Student: What is the starting design, and how does it sit?

Tutor: It is a nanobody aimed at a flagellar basal body protein from Lactobacillales. All the structures and binding effects here come from computation, not measurement.

Student: These are the sequences, each numbered sequentially rather than by an antibody scheme.

Target: MNHLLNISRSGINGLQKKLNATSHNIANVNTVGYKEQTMQFKELLHNPILNSQAPIDAAAQSSIYRGVEAELEQIHFEQGAFVSTGNEWDVALAGQGFFGLRDENNQLTLTRNGNFGLDETGRVVNSQGQAVDMARYLPENAWPKGTVGIDQLGNVSITTADRRQTLVGKINVYQPENLNQLEASGNGQFQLIEGGQAQLVNEGFTVRQGSLEQSNVNIAQSMTDLMVTQRAYSLNTRVLQSTDELLSITNRMTD

Starting design: QVQLQESGGGLVQAGGSLRLSCTASGRTSGILMYGWFRQAPGKEREFVATVLRLIPRTDYADSVKGRFTISRDNAKNTVYLQMNSLKPEDTAVYYCAALSLGLGGSITDSAYWGQGTQVTVSS

Predicted starting complex, target first:
């Protein structure tokens, strides 16, 4: 009886966390470059590890026999759809890779959000004022006035009214050694975990000027998850209610 | 708390059209998206269409693409399902759903369902 109660409460907690993750994804459906985050639940049944070297103590075995539900937070890095904006500082990545952002300590943050622009000093920044990681061949205050062109490798050129084209910089694209080394840091940005590395790359991607990558949130699946969650919640609620009624009857009989 | 009320169901001949409405009341400012589901007799409830509340992004089940259109009127807190070129296979109870910001710890604070409206498409 208590075993069924514990399973039902664990199930309700898992359903609530899944719904919270769904709500977070939908709240970020308009966040440029946002990558869907999910909760995966795995039931770990105890199978004694055939261990030839080290014994497992009794406390560890007791926790293993509980059939622990493991929660795994996952970031889904699938390509989002592109939206054409016509803005010369909006860029999207087709394929692999991430744009880099740098703070004043030169710490690297990665993003798929290419909503860039110039700040008051002429620096290339994102919508939050973070500096875009790029090679600069000229200081920004020395850039000629004109139309900005960004090629498929991220090279930035300015074409003046007399049709002279000046290469002023290159937007850097990074590839982590392993996507599992990224953790979400908010606002569609990612940090490398301790020991993680990302390398500058010149292949595996195409930069598209005048476009932004939308979030990859699947809104149809989000609604389907609501239906599944409602059914699972109703089932677990009925189990708890039935167990409570049985415990109440048993208590009256023993008193 | 959000309450959803469907209307507009009924009997229609194959090839006909029907428009469903769903009006939300209560704390509607937290709604992120609306959806329609349907359940035919003896079948599982299935997804039909969805729309975000704040931007006009939609999605549809493959079986209704090109025939059904979801829309919403945020001033009236109402979501619509325009169903054209109806087939007997579209016969089902149609349910309105809403996903809102979950401020509490309970599942009933994040997902809301209407009671359903019957649509019957005759041959």
């Amino acid at each position: 009886m208590n075993h069924l109660l514990n399973i039902s409460r664990s199930g309700i907690n898992g359903l609530q966390k899944k719904l919270n993750a769904t709500s977070h994804n939908i709240a970020n459906v308009n966040t440029v470059g946002y990558k869907e985050q999910t909760m995966q639940f795995k039931e770990l049944l105890h199978n004694p590890i055939l261990n030839s070297q080290a014994p497992i103590d009794a406390a560890a075995q007791s926790s293993i026999y509980r059939g622990v539900e493991a929660e795994l937070e996952q970031i889904h890095f699938e390509q989002g759809a592109f939206v054409s904006t016509g803005n010369e500082w909006d860029v999207a990545l087709a394929g692999q890779g991430f744009f880099g952002l740098r703070d004043e300590n030169n710490q690297l943050t990665l993003t798929r959000n290419g909503n860039f622009g110039l700040d008051e000093t002429g620096r290339v920044v994102n919508s939050q004022g973070q500096a875009v990681d790029m090679a600069r061949y000229l200081p920004e205050n020395a850039w000629p006035k004109g139309t900005v062109g960004i090629d498929q490798l991220g090279n930035v050129s300015i074409t003046t009214a007399d049709r002279r084209q000046t290469l002023v910089g290159k937007i850097n694209v990074y590839q982590p050694e392993n996507l599992n080394q990224l953790e979400a840091s908010g606002n569609g940005q990612f940090q490398l975990i301790e020991g993680g590395q990302a390398q500058l790359v010149n292949e595996g991607f195409t930069v598209r000027q005048g476009s932004l990558e939308q979030s990859n949130v699947n809104i149809a699946q989000s609604m389907t998850d609501l239906m599944v969650t409602q059914r699972a919640y109703s089932l677990n609620t009925r189990v708890l209610q039935s167990t409570d009624e049985l415990l109440s009857i048993t208590n009256r009989m023993t008193d | 708390q959000v309450q959803l009320q469907e209307s507009g169901g009924g009997l229609v001949q194959a090839g006909g059209s029907l428009r469903l409405s769903c009006t939300a009341s209560g704390r509607t400012s937290g709604i992120l998206m609306y959806g329609w589901f349907r359940q035919a007799p003896g079948k599982e409830r299935e997804f039909v269409a969805t729309v975000l509340r704040l931007i006009p992004r939609t999605d549809y089940a493959d079986s209704v693409k090109g025939r059904f259109t979801i829309s919403r009127d945020n001033a009236k807190n109402t979501v619509y399902l325009q169903m054209n070129s109806l087939k007997p296979e579209d016969t089902a109870v149609y349910y309105c759903a809403a996903l809102s910001l979950g401020l509490g710890g309970s599942i009933t604070d994040s997902a809301y369902w209407g009671q359903g409206t019957q649509v019957t498409v005759s041959s």

Tutor: The binder lies across a mostly helical surface. Its framework residues F37, F47 and W113 cover target M223 and M227. CDR1 meets target I26, CDR2 lies by target V29, N30 and I219, and CDR3 reaches target L19 and L226. Each candidate makes changes to the best binder so far, the reference.

Student: Could L54S cost the binder some of its grip on the target?

Tutor: No, the predicted grip tightens, and this candidate becomes the reference. In CDR2, L54 has no steady contact, while serine brushes target N30. Binder R57 also gains contact with target V29, and binder A111 a backbone hydrogen bond to target Q230. A small polar residue may suit this edge better than an idle leucine.

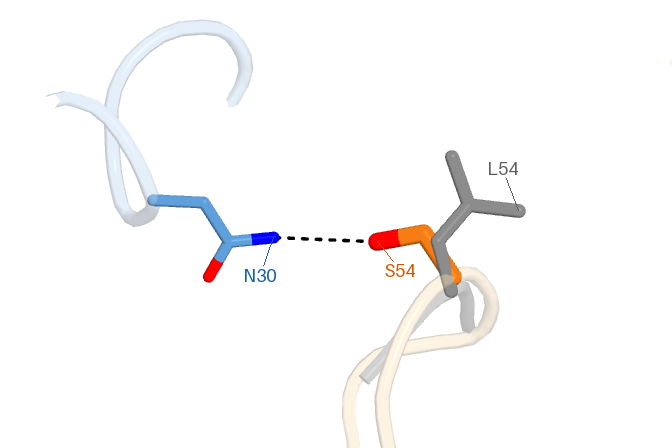
L54S beside target N30, with the old side chain gray, the new one orange and target residues blue, as in all the close-ups. The close-ups each come from a single predicted structure, whose polar contacts are dashed; the text goes by what most predictions agree on, which may be fewer bonds.

Student: What is your best estimate of whether L52F strengthens, weakens or preserves binding?

Tutor: It weakens it greatly, by this estimate, so leucine stays. L52 in CDR2 rests against target V29 and I219. With phenylalanine, no reliable binding arrangement emerges. The ring is still hydrophobic, but perhaps too bulky for that space.

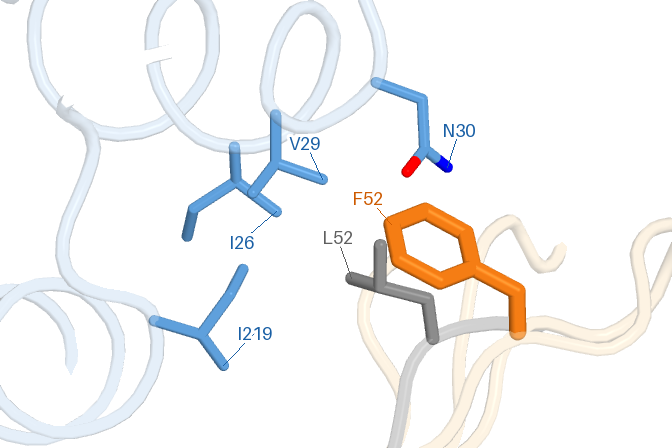
L52F with target I26, V29, N30 and I219.

Student: What verdict would you give M33Y?

Tutor: Very unfavourable; predicted binding drops sharply, and the change is discarded. M33 in CDR1 fits among target I26, I219 and M223. The tyrosine version has no dependable pose, possibly because a rigid ring cannot follow the path of a flexible chain.

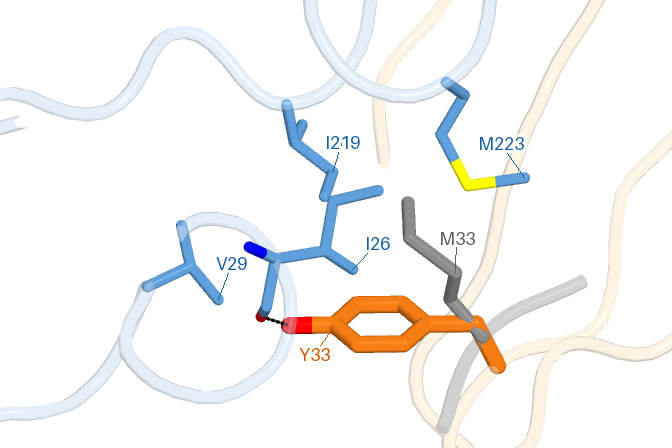
M33Y among target I26, V29, I219 and M223.

Student: Could L32V+G35N+T50S+G105Y loosen the binder's hold?

Tutor: Yes, the modelled hold loosens drastically, so none is kept. In the reference, binder L32 meets target I26, G35 grazes target M223, T50 meets target I219, and the G105 backbone hydrogen-bonds to target Q16. The candidate cannot be placed with confidence. Replacing glycines may crowd the interface or strain the backbone, but no single change can be blamed.

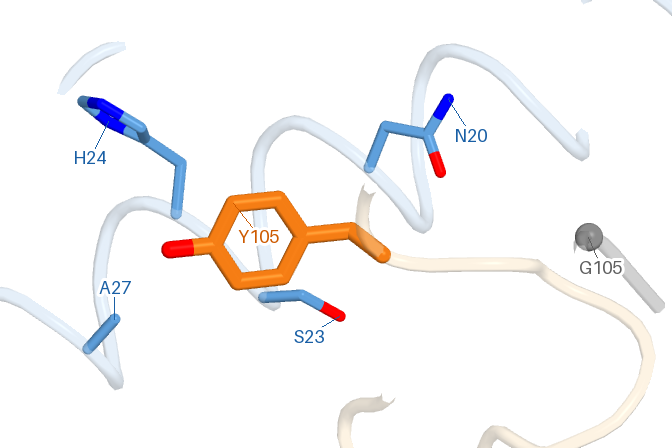
G105Y near target N20, S23, H24 and A27, with the candidate laid onto the earlier design's pose.

Student: Would you expect A111F to strengthen, weaken or preserve binding?

Tutor: Strengthen it, by this estimate, making this the new reference. A111 in CDR3 touches target L226. Phenylalanine extends that contact to target M223, M227 and Q230 while retaining the backbone hydrogen bond to Q230. Binder S106 also meets target Y233, though binder M33 loses target I219. The ring probably fills hydrophobic space that alanine leaves empty.

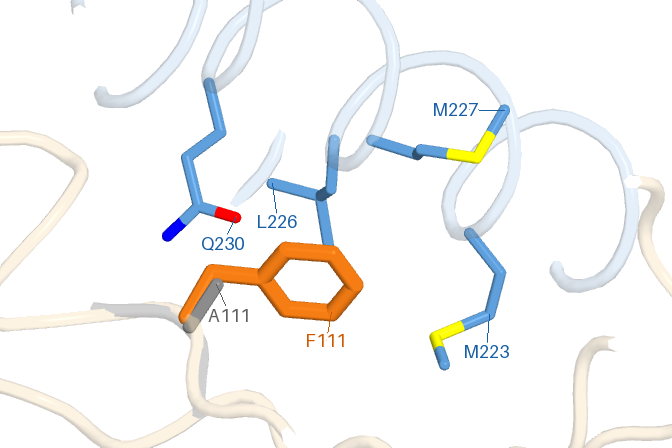
A111F with target M223, L226, M227 and Q230.

Student: What is the verdict on I55Q+R57Y+S106E+T108Y?

Tutor: Unfavourable; predicted binding goes down, and the reference stands. In CDR2, Q55 swaps packing against target N30 for a hydrogen bond. Y57 still meets target V29 and I219, but lacks arginine's hydrogen bond to the target V217 backbone. In CDR3, E106 loses target Y233, while Y108 settles against it. Binder L32, L52 and I107 also lose contact with target I26, V29 and Q230, respectively. The losses may outweigh the gains, though their causes cannot be separated.

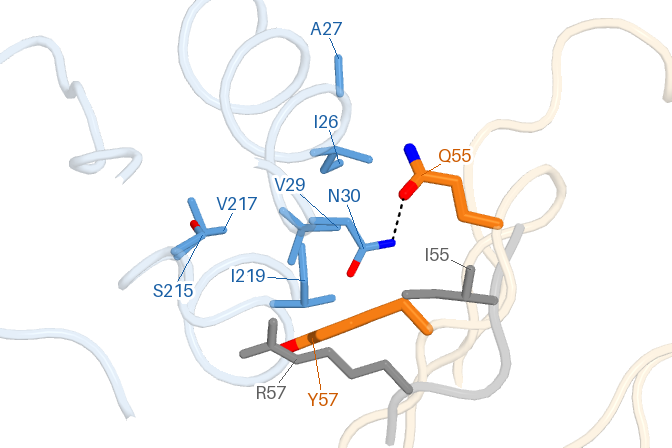
R57Y and I55Q with target I26, A27, V29, N30, S215, V217 and I219.

Student: Could L32A+M33Q+G102S+I107L cost the binder some grip?

Tutor: No, the computed grip tightens, and all these changes enter the reference. A32 only grazes target I26, where leucine packs against it. Q33 also gives up I26, but keeps target M223 and hydrogen-bonds to the target I219 backbone. Position 102 has no steady contact either way. L107 keeps target L19 while releasing target Q230 and Y233. Elsewhere, binder L101 gains target A27, and binder R57 loses target V29. The new hydrogen bond is a plausible contributor, but the credit belongs to the group.

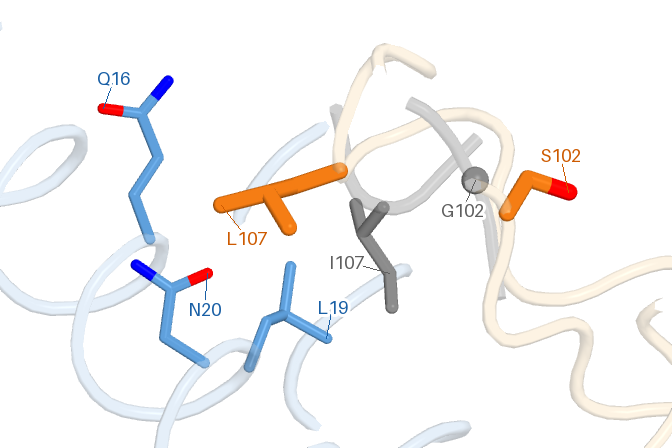
I107L and G102S near target Q16, L19 and N20, with the old binder laid onto the new pose.

Student: By your estimate, does I55P strengthen, weaken or preserve binding?

Tutor: It roughly preserves it, by this estimate, so I55 stays. Both side chains lie against target N30. Binder S54, which hydrogen-bonds to N30 in the current reference, does so through its backbone instead. This part of CDR2 seems to accommodate proline's rigidity.

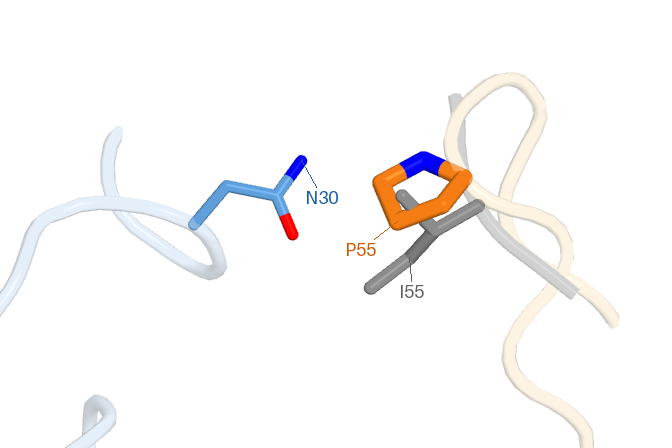
I55P beside target N30.

Student: How would you judge L107F?

Tutor: Neutral; predicted binding is about flat, and leucine remains. L107 in CDR3 rests on target L19, and phenylalanine additionally reaches target T229, Q230 and Y233. The contacts do not explain why that broader coverage brings no gain.

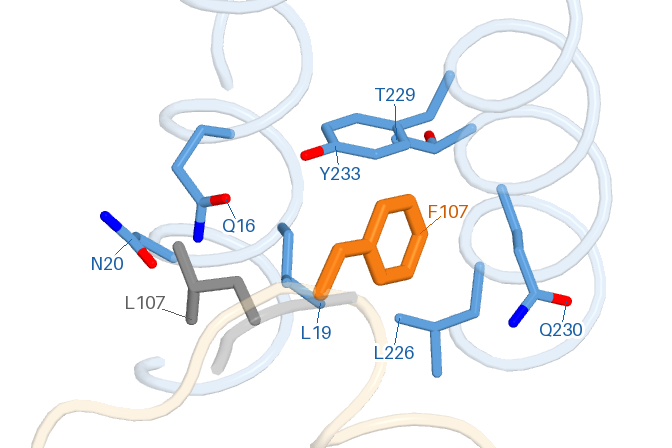
L107F with target Q16, L19, N20, L226, T229, Q230 and Y233.

Student: Could A32I weaken the binder's grip?

Tutor: Yes, the predicted grip loosens, so alanine stays. Isoleucine turns a glancing contact with target I26 into real packing, but binder L101 loses target S23 and A27. Extra bulk in CDR1 may keep CDR3 from settling on the same helix.

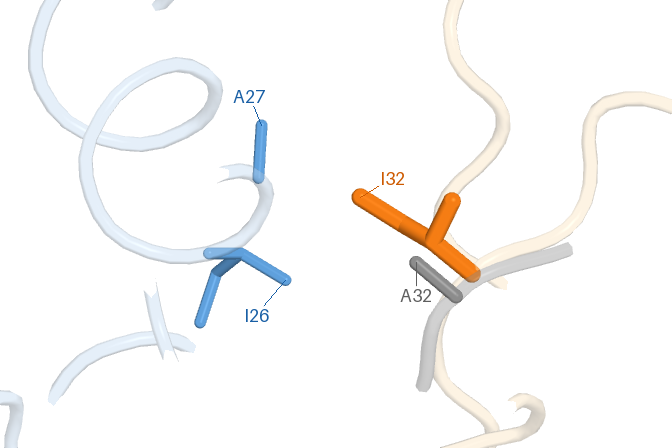
A32I beside target I26 and A27.

Student: What is your estimate for S54Y+I55H+D59I+L101F: stronger, weaker or unchanged binding?

Tutor: Much weaker, by this estimate, and nothing carries forward. Y54 loses serine's hydrogen bond to target N30, although H55 adds one to its packing there. I59 touches target I219 and A220, as aspartate does. F101 keeps target S23 but trades target A27 for I26. Binder T50 gains target A220, yet it and binder F47 lose target M223, and binder R57 loses its bond to target V217. That suggests a shifted interface, without identifying the change responsible.

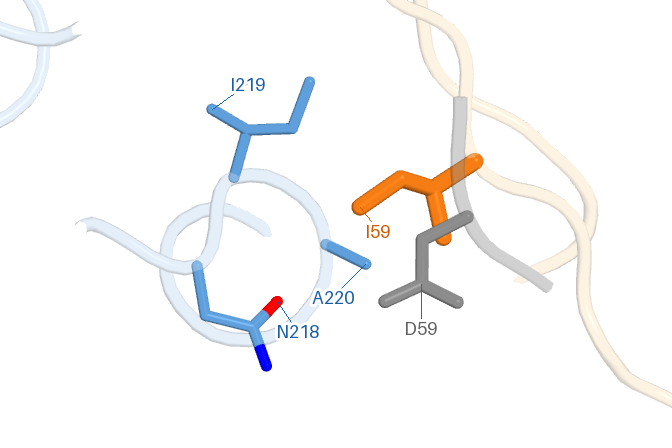
D59I with target N218, I219 and A220.

Student: What verdict does T50Y get?

Tutor: Strongly unfavourable; predicted binding falls steeply, so threonine is retained. T50 in CDR2 sits against target I219 and M223, and tyrosine yields no trustworthy pose. There is probably too little room for a ring here.

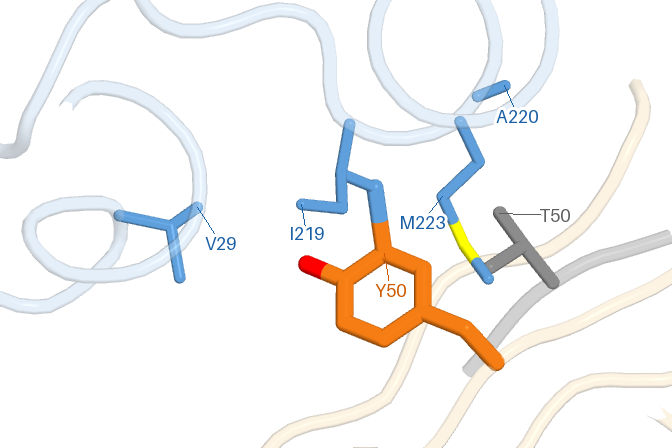
T50Y with target V29, I219, A220 and M223.

Student: Could L101H cost the binder some of its hold?

Tutor: Yes, the modelled hold loosens, and L101 stays. This CDR3 leucine nestles against target S23 and A27, which histidine merely skims. A flat, polar ring may fit over those small helix residues less well than leucine does.

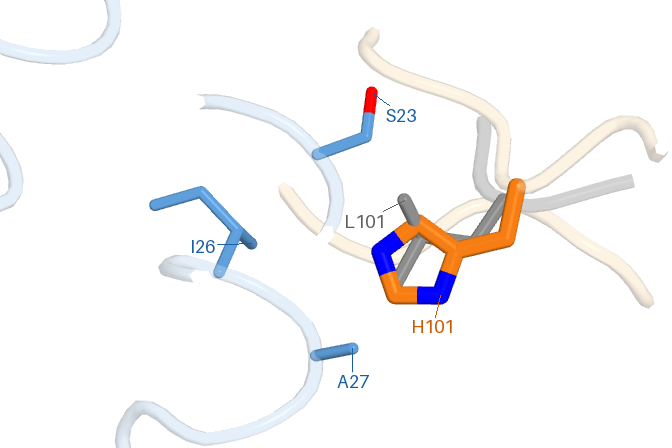
L101H beside target S23, I26 and A27.

Student: Would you estimate that Q33N strengthens, weakens or preserves binding?

Tutor: It weakens it, by this estimate, so glutamine stays. Q33 hydrogen-bonds to the target I219 backbone and lies against target M223, whereas asparagine only brushes these and target I26. CDR2 contacts shift too. Binder L52 loses target I219, and binder S54 and R57 lose their bonds to target N30 and V217. New bonds from R57 to target V29 and N30, and from binder D59 to target A220, apparently do not compensate. The same amide on a shorter chain seems to lack the reach.

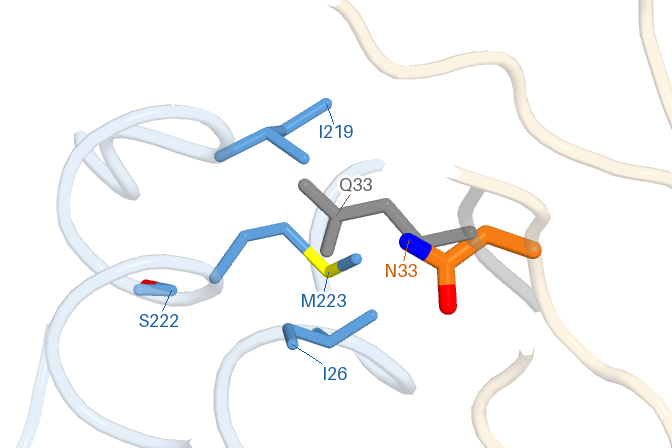
Q33N among target I26, I219, S222 and M223.

Student: Which design comes out best overall?

Tutor: The one carrying L32A+M33Q+L54S+G102S+I107L+A111F. Its predicted binding is far better than the starting design's, and its interface is modelled with confidence.

Final design: QVQLQESGGGLVQAGGSLRLSCTASGRTSGIAQYGWFRQAPGKEREFVATVLRSIPRTDYADSVKGRFTISRDNAKNTVYLQMNSLKPEDTAVYYCAALSLSLGGSLTDSFYWGQGTQVTVSS

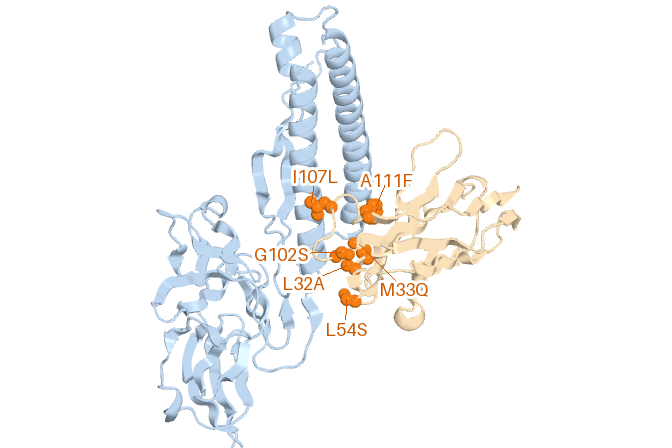
The whole final complex, with the target pale blue, the binder pale orange and the side chains that differ from the start as orange spheres.

Student: So what does this target want from a binder?

Tutor: The predictions favor hydrophobic coverage of target M223, L226 and M227, supplied by binder F37, F47, L99, W113 and an aromatic ring at 111. Around target I219, they favor compact T50, aliphatic L52 and a long, flexible side chain at binder position 33, where glutamine can reach the target backbone.

At the edges, they favor small, polar S54 beside target N30 and leucine at binder position 101 against target S23 and A27. The favored design also keeps binder R57's hydrogen bond to target V217, though its value is not tested alone. Binder positions 55 and 107 allow some choice, accepting proline and phenylalanine respectively.

The predictions argue against aromatic rings at binder positions 33, 50 and 52, asparagine at 33, histidine at 101, and isoleucine in place of alanine at 32. They reward added bulk where there seems to be room, and extra contact alone does not guarantee a gain.